# A nanobody against a Limnothrix DUF5615 protein, swap by swap

The starting design was a nanobody with this sequence: QVQLVESGGGLVQAGGSLRLSCAASGSIFFIGSMGWYRQAPGKERELVAAIYGNGSTKYADSVKGRFTISRDNAKNTVYLQMNSLKPEDTAVYYCNFRAIDLDDDYVSETDYWGKGTPVTVSS

Its target was a DUF5615 domain-containing protein from Limnothrix, possibly a single domain of it: MLLTPPQPVSQPRLGFYLDDSLDPAVSAALRGYGVRATRPTEVKLQNQSDATQLLFAHRHQLVFVTAEVTLVKFAGSQKDHGGVVYSPLALPIGRIVRQLLLLYETFQPTELAGKIEILS

Backbone model:
């Protein structure tokens, strides 16, 4: 599962935008595997609305990751986003990383656009 | 524990080539990256090239186009092909493995380092 096959140079791979509800170690682990991962403070969005951050993730082709149900409900009313992943608050941090890596290995960005995935 | 053994360093004339190898020993289930750092006398250790678990690579600007990192997962070995060598490339080259430990309760990173292999590029 965690072994990566060679990827065609022309195909984009998933990247993630992890909002402040997620432990920073999640983004660090994803980057350690070579996955694009961005946090709000790195792009100066840490004090911006959910709508602004969701738009940023969409424009930069990043799947939005959050533990906040309110953002998930907001995104559910709108299909114009690059994908949202909901991580329930109770999930252990190592499982969050493993499930995001599974999504990375399983899906192309177009398969998640406009969709909401729930980690378990 | 992971042990890293470098080989392939030596003395070479400017314009020449060398290929460094780094073999990792021990039980390794990779989440993480492998790479090469170098340290010239009086300077800080700097990243030269890295290859990540997903196969993507990163290079220092000073070596782009001249150095190529590659990995043989069957042998747990990473290689650095160094072409068009310059005197400024003279340094001790160190293999690195940055392991990511995913536990249910925490995520941690551990760096493993080789002993280094010297490379001298004469003018």
């Amino acid at each position: 599962m965690l072994l990566t096959p060679p990827q065609p140079v022309s195909q984009p791979r998933l990247g993630f935008y992890l909002d402040d509800s997620l432990d920073p170690a999640v983004s660090a682990a994803l980057r350690g595997y070579g996955v694009r991962a961005t946090r709000p403070t790195e792009v100066k969005l840490q004090n911006q609305s959910d709508a602004t951050q969701l738009l940023f993730a969409h424009r930069h082709q990043l799947v939005f990751v959050t533990a906040e149900v309110t953002l998930v409900k907001f995104a559910g009313s709108q299909k114009d986003h690059g994908g949202v992943v909901y991580s329930p608050l109770a999930l252990p941090i190592g499982r969050i990383v493993r499930q995001l890596l599974l999504l990375y290995e399983t899906f192309q960005p177009t398969e998640l656009a406009g969709k909401i995935e729930i980690l378990s | 524990q992971v042990q890293l053994v470098e080989s392939g360093g030596g003395l070479v004339q400017a314009g020449g080539s060398l290929r460094l190898s780094c073999a990792a020993s021990g039980s390794i289930f990779f989440i993480g990256s492998m790479g090469w750092y170098r340290q010239a006398p009086g300077k800080e250790r700097e990243l030269v090239a890295a290859i990540y678990g997903n196969g993507s690579t990163k290079y220092a600007d000073s070596v782009k186009g001249r150095f190529t990192i590659s990995r043989d997962n069957a042998k747990n070995t990473v290689y650095l092909q160094m072409n068009s060598l310059k005197p400024e490339d003279t340094a001790v080259y160190y293999c690195n493995f940055r392991a990511i430990d995913l536990d249910d309760d925490y995520v941690s990173e551990t760096d493993y380092w080789g002993k280094g292999t010297p490379v001298t590029v004469s003018s």

Numbering is sequential along each chain, not an antibody scheme. The binder's CDR2 loop lay against target Y33, G34 and Y104, while CDR3 covered target A29, G32 and the stretch from P92 to R98. CDR1 reached target L2. All structures here, like every gain, loss or neutral effect, were computed rather than measured. Each variant was compared with the baseline, the best design up to that point.

## 1. F29E + I31L

In CDR1, F29 had no lasting target contact, and I31 rested on target L2. The variant ranked far higher and became the baseline. L31 now packed against target Y33, while E29 found no steady partner. Leucine may have helped by covering that aromatic ring, though neither swap was tested alone.

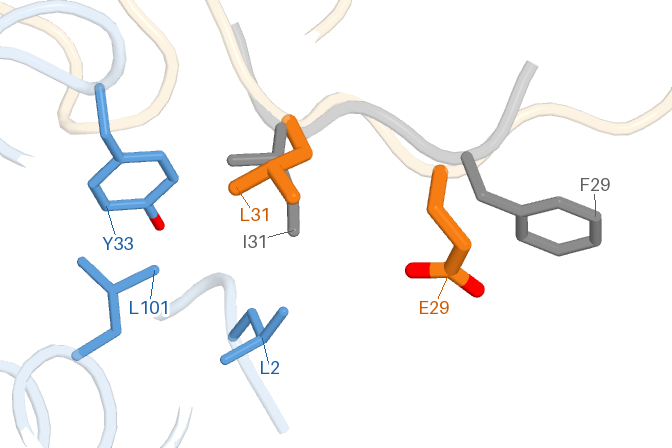
I31L + F29E with target L2, Y33 and L101; old side chains are gray, new ones orange and target residues blue. The close-ups each come from a single predicted structure, whose polar contacts are dashed; the discussion ignores those that don't recur across predictions.

## 2. F30I + G32T

Binder F30 grazed target L3, and binder G32 brushed target G32 and Y33. This pair ranked far lower, with no reliable placement on the target. Threonine may have crowded a spot suited to glycine, or the loop may have needed its phenylalanine.

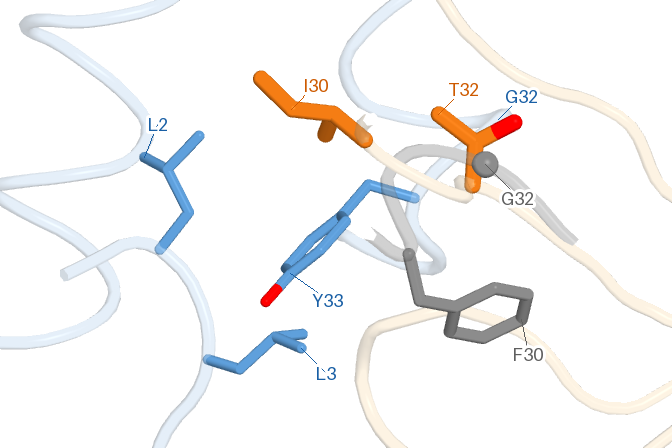
F30I + G32T laid onto the baseline pose, with target L2, L3, G32 and Y33.

## 3. F30Q + N54F

Unlike the peripheral F30, N54 packed against and hydrogen-bonded to target Y33, G34 and Y104. The swaps ranked far lower and left the pose uncertain. Phenylalanine cannot supply asparagine's side-chain hydrogen bonds, a plausible part of the cost.

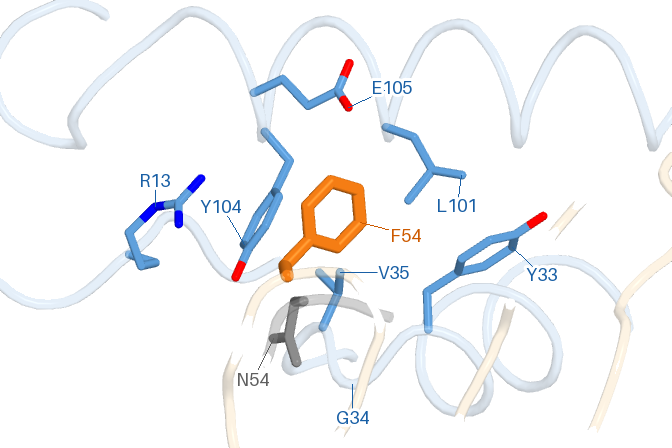
N54F with target Y33, G34, V35 and Y104.

## 4. D103H + V107I

In CDR3, D103 shared a backbone hydrogen bond with target G94, and V107 leaned on target I93. The variant ranked higher, and both swaps were kept. H103 preserved the bond, while I107 touched target A25 and A29 as well as I93. Its extra carbon probably filled this hydrophobic patch better, although histidine may also have contributed.

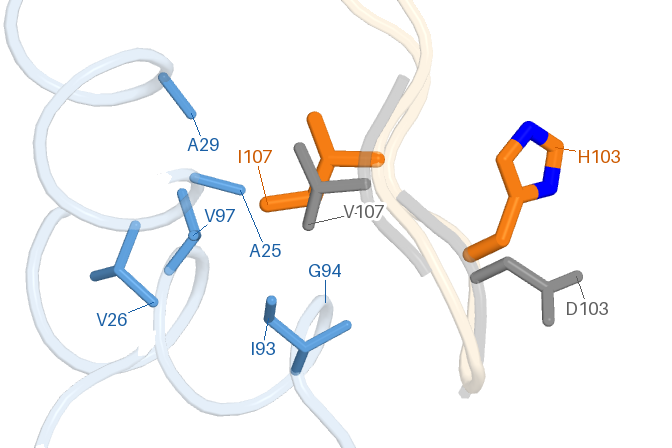
V107I + D103H with target A25, A29, I93 and G94.

## 5. F30L + G32L

Binder F30 lightly touched target L3 and Y33; binder G32 skimmed target G32 and Y33. With leucines here, the design ranked far lower and had no dependable pose. Such faint contacts explain little, so a disturbed CDR1 shape is one possibility.

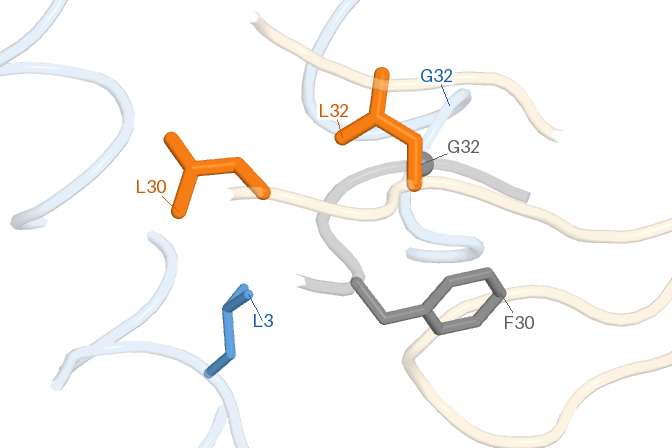
F30L + G32L laid onto the baseline pose, with target L3 and G32.

## 6. Y52Q + L102E

Y52 lay against target Y33 and G34, and L102 against target V97 and R98. The result ranked far lower. No clear pose emerged, perhaps because both packing groups gave way to more polar ones.

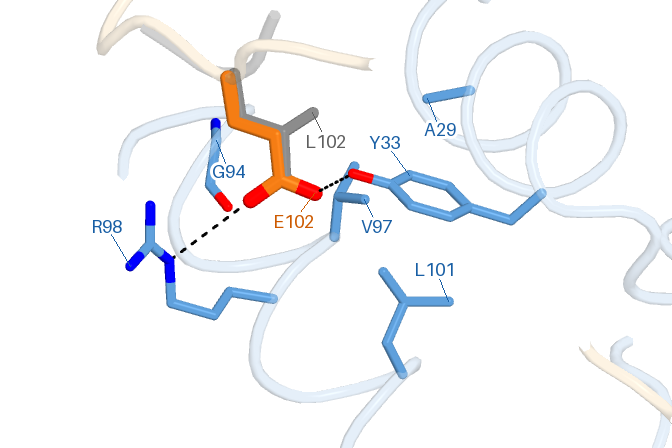
L102E with target Y33, G94, V97 and R98.

## 7. S33A + D101N

Binder S33 just reached target G32, while D101 had no regular partner. Ranking higher, this variant became the baseline. A33 kept the faint touch and N101 remained unengaged, so the contacts did not explain the gain.

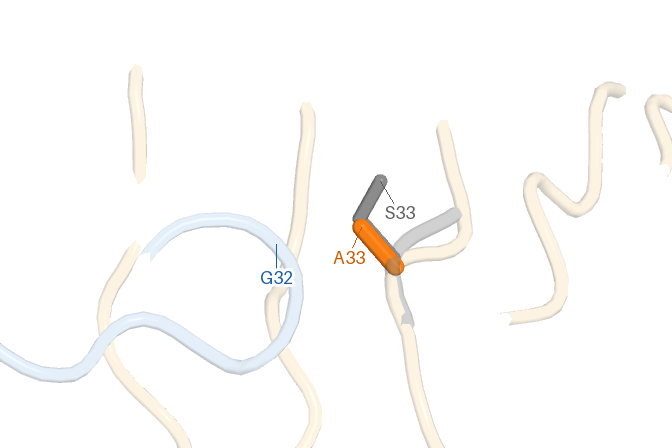
S33A with target G32.

## 8. Y52H + D104V

Y52 covered target G32, Y33 and G34. Binder D104 rested on target P92 and made a backbone hydrogen bond to target I93. Together the swaps ranked far lower. H52 lost only the packing on target G32, and V104 kept both contacts. The smaller ring or the missing negative charge may have mattered.

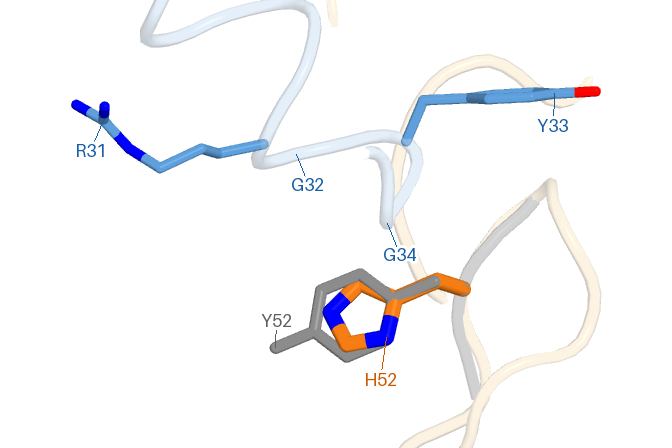
Y52H with target R31, G32, Y33 and G34.

## 9. L102E + Y106E

L102 sat on target V97 and R98, while Y106 grazed target I93. The variant ranked far lower and could not be placed reliably. As in variant 6, shielding glutamate from water at 102 may have cost more than nearby target R98 could repay.

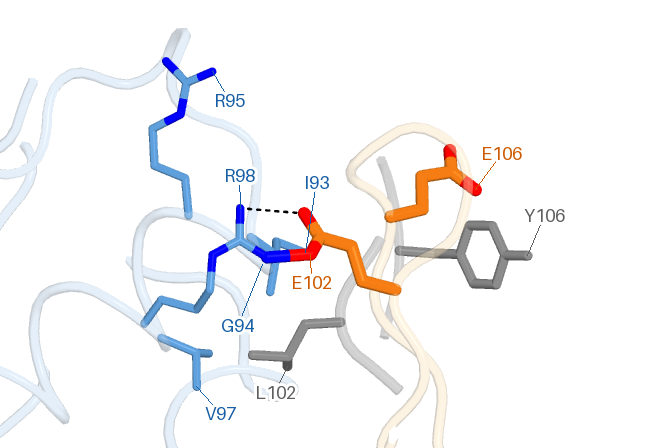
L102E + Y106E with target I93, V97 and R98.

## 10. S56A + I107D

S56 brushed target G34, and I107 nestled among target A25, A29 and I93. This combination ranked far lower, its pose unresolved. Putting a charge on that hydrophobic patch seems the likelier cause.

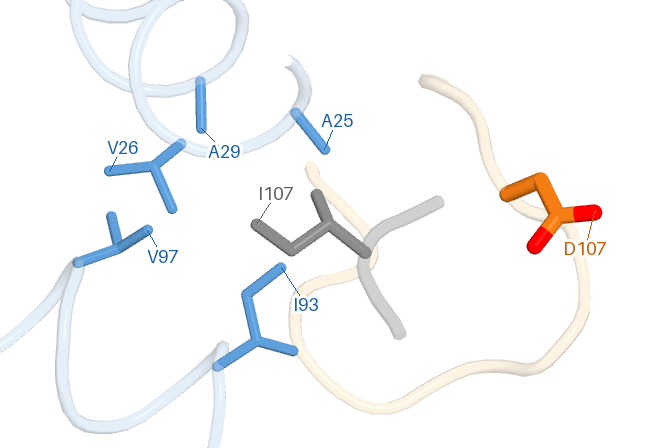
I107D laid onto the baseline pose, with target A25, A29 and I93.

## 11. H103L + D104Y

H103 and D104 made backbone hydrogen bonds to target G94 and I93 respectively, and D104 also touched target P92. Replacing them gave a design that ranked far lower. L103 scarcely met target G94, and binder Y104, still on target P92, bonded to G94 instead of I93. The disrupted backbone pairing may have hurt, as may the lost charge.

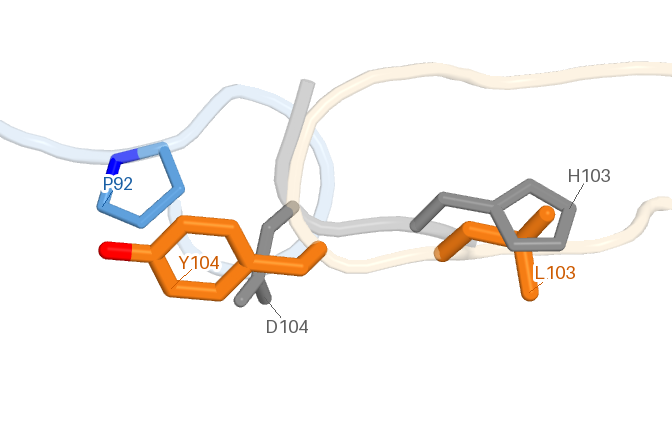
D104Y + H103L with target P92.

## 12. S56G + K58E + E109T

S56 lightly touched target G34; K58 and E109 had no consistent contact. The trio ranked higher and was carried forward. None of the new residues engaged the target steadily, leaving the reason unclear.

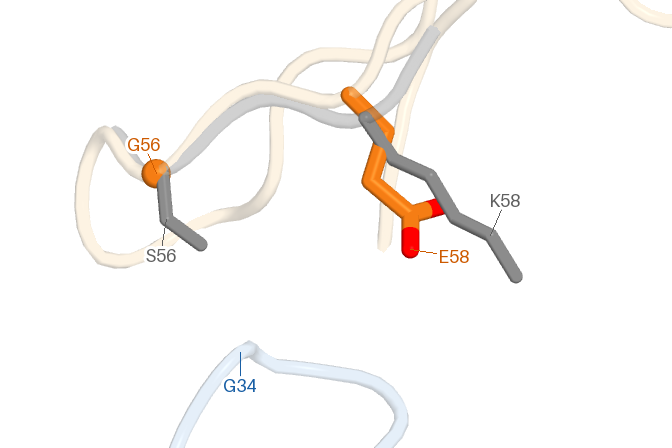
S56G + K58E with target G34.

## 13. E29A + G53R + I107W

In this baseline, E29 formed a salt bridge with target R98, G53 bonded to the backbone of target Y33, and I107 covered target A25, A29 and I93. The variant ranked far lower, without a trustworthy pose. The lost charge pair or crowding at 53 or 107 could each be responsible.

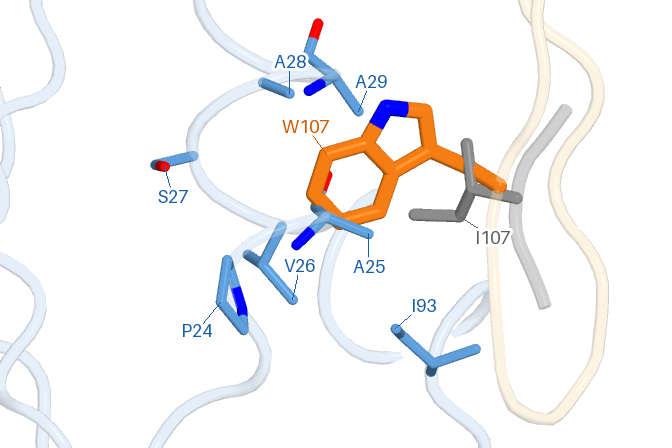
I107W laid onto the baseline pose, with target A25, V26, A29 and I93.

## 14. Y52H + D105E

Y52 packed against target Y33 and G34, while D105 skimmed target I93. This pair ranked lower. H52 kept that packing and added a hydrogen bond to the backbone of target G32, and E105 stayed peripheral. These contacts did not explain the decline, though tyrosine's larger ring may fit better.

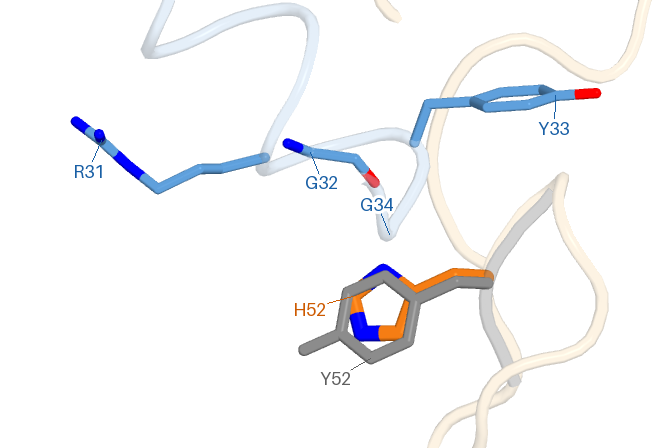
Y52H with target R31, G32, Y33 and G34.

## 15. G53S + D104N

G53 shared a backbone hydrogen bond with target Y33, and D104 engaged target P92 and I93. Although chemically modest, the swaps ranked far lower. S53 packed against target Y33 without the bond, while N104 retained its contacts. Elsewhere, E29 lost its bridge to target R98, and L102 its packing on target G94. Serine may have nudged the backbone, or the charge at 104 may again have counted.

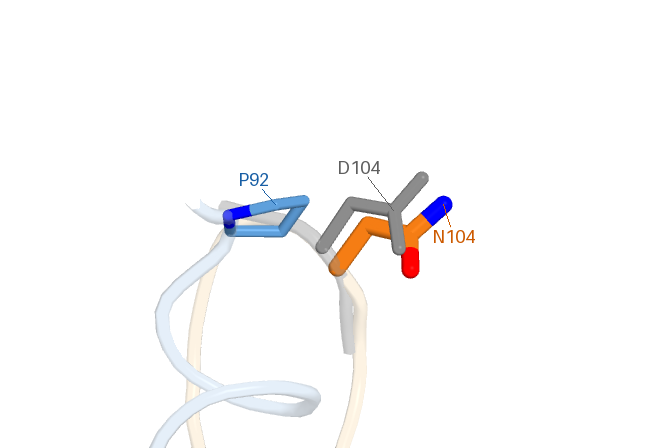
D104N with target P92.

## 16. N54Y + I100Y + I107Y

N54 bonded to target Y33, G34 and Y104. I100 lay on target A29 and G32, and I107 on target A25, A29 and I93. The tyrosine version ranked far lower, with no settled pose. The rings were probably too bulky for at least one site.

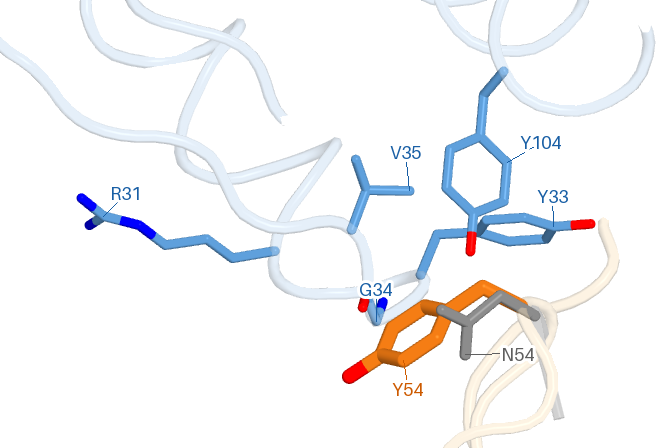
N54Y laid onto the baseline pose, with target Y33, G34 and Y104.

## 17. L31K + N54Q + Y106G

L31 rested on target Y33, N54 held its hydrogen bonds, and Y106 brushed target I93. This variant also ranked far lower and lacked a reliable pose. Glutamine's longer reach may have misplaced the amide, lysine may have packed poorly, or glycine may have loosened CDR3.

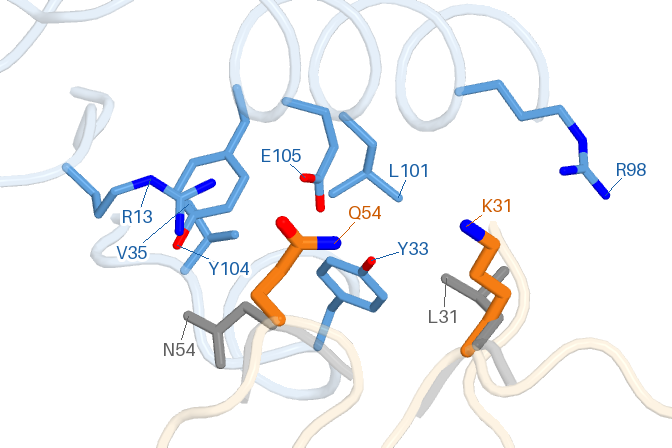
N54Q + L31K with target Y33, R98, L101 and Y104.

## 18. A33T + N54M

Binder A33 grazed target G32, while N54 engaged target Y33, G34 and Y104. The design ranked lower, and its pose shifted. T33 hydrogen-bonded to the backbone of target G32. M54 kept the backbone bond to target Y33 and extended its packing to target V35, L101 and E105, but lost the other hydrogen bonds.

Binder E29 and F30 gained packing, whereas L31 and G53 lost their hold on target Y33, and I100 on target A29. The new contacts apparently did not make up for the displaced ones.

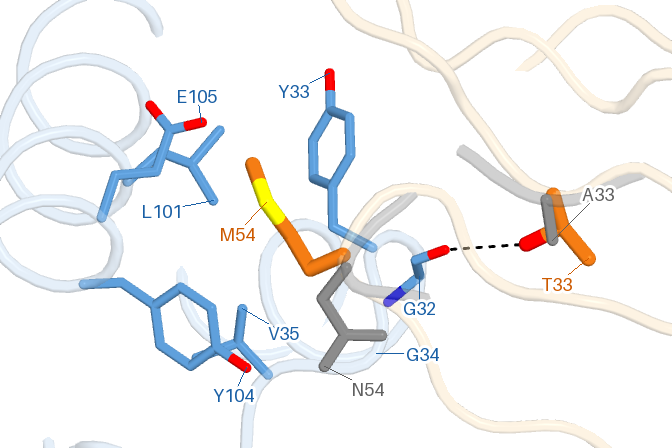
N54M + A33T with target G32, Y33, V35, L101 and Y104.

## The final design and what the target wants

The best design was variant 12, carrying F29E + I31L + S33A + S56G + K58E + D101N + D103H + V107I + E109T. It ranked far higher than the start, with a confidently predicted interface.

Final sequence: QVQLVESGGGLVQAGGSLRLSCAASGSIEFLGAMGWYRQAPGKERELVAAIYGNGGTEYADSVKGRFTISRDNAKNTVYLQMNSLKPEDTAVYYCNFRAINLHDDYISTTDYWGKGTPVTVSS

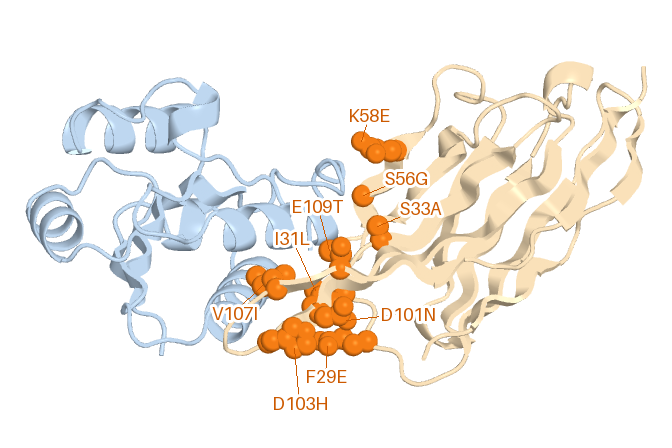
The final complex, target pale blue and binder pale orange, with side chains that differ from the start as orange spheres.

Because swaps always came in groups, single-position preferences are inferences. Around target Y33 and G34, the predictions favored leucine at binder position 31, tyrosine at 52, glycine at 53 and asparagine's short, hydrogen-bonding amide at 54.

In CDR3, they favored medium-sized aliphatic side chains: I100 on target A29 and G32, L102 on target G94, V97 and R98, and I107 on target A25, A29 and I93. Binder H103 and D104 supplied backbone bonds to target G94 and I93, with aspartate apparently preferred at 104. From CDR1, acidic E29 paired with target R98.

The predictions argued against acids at binder positions 102 and 107, aromatic rings at 54 and 107, and enlarging G53. They also disfavored replacing binder F30 and G32 together, however lightly those residues touched the target.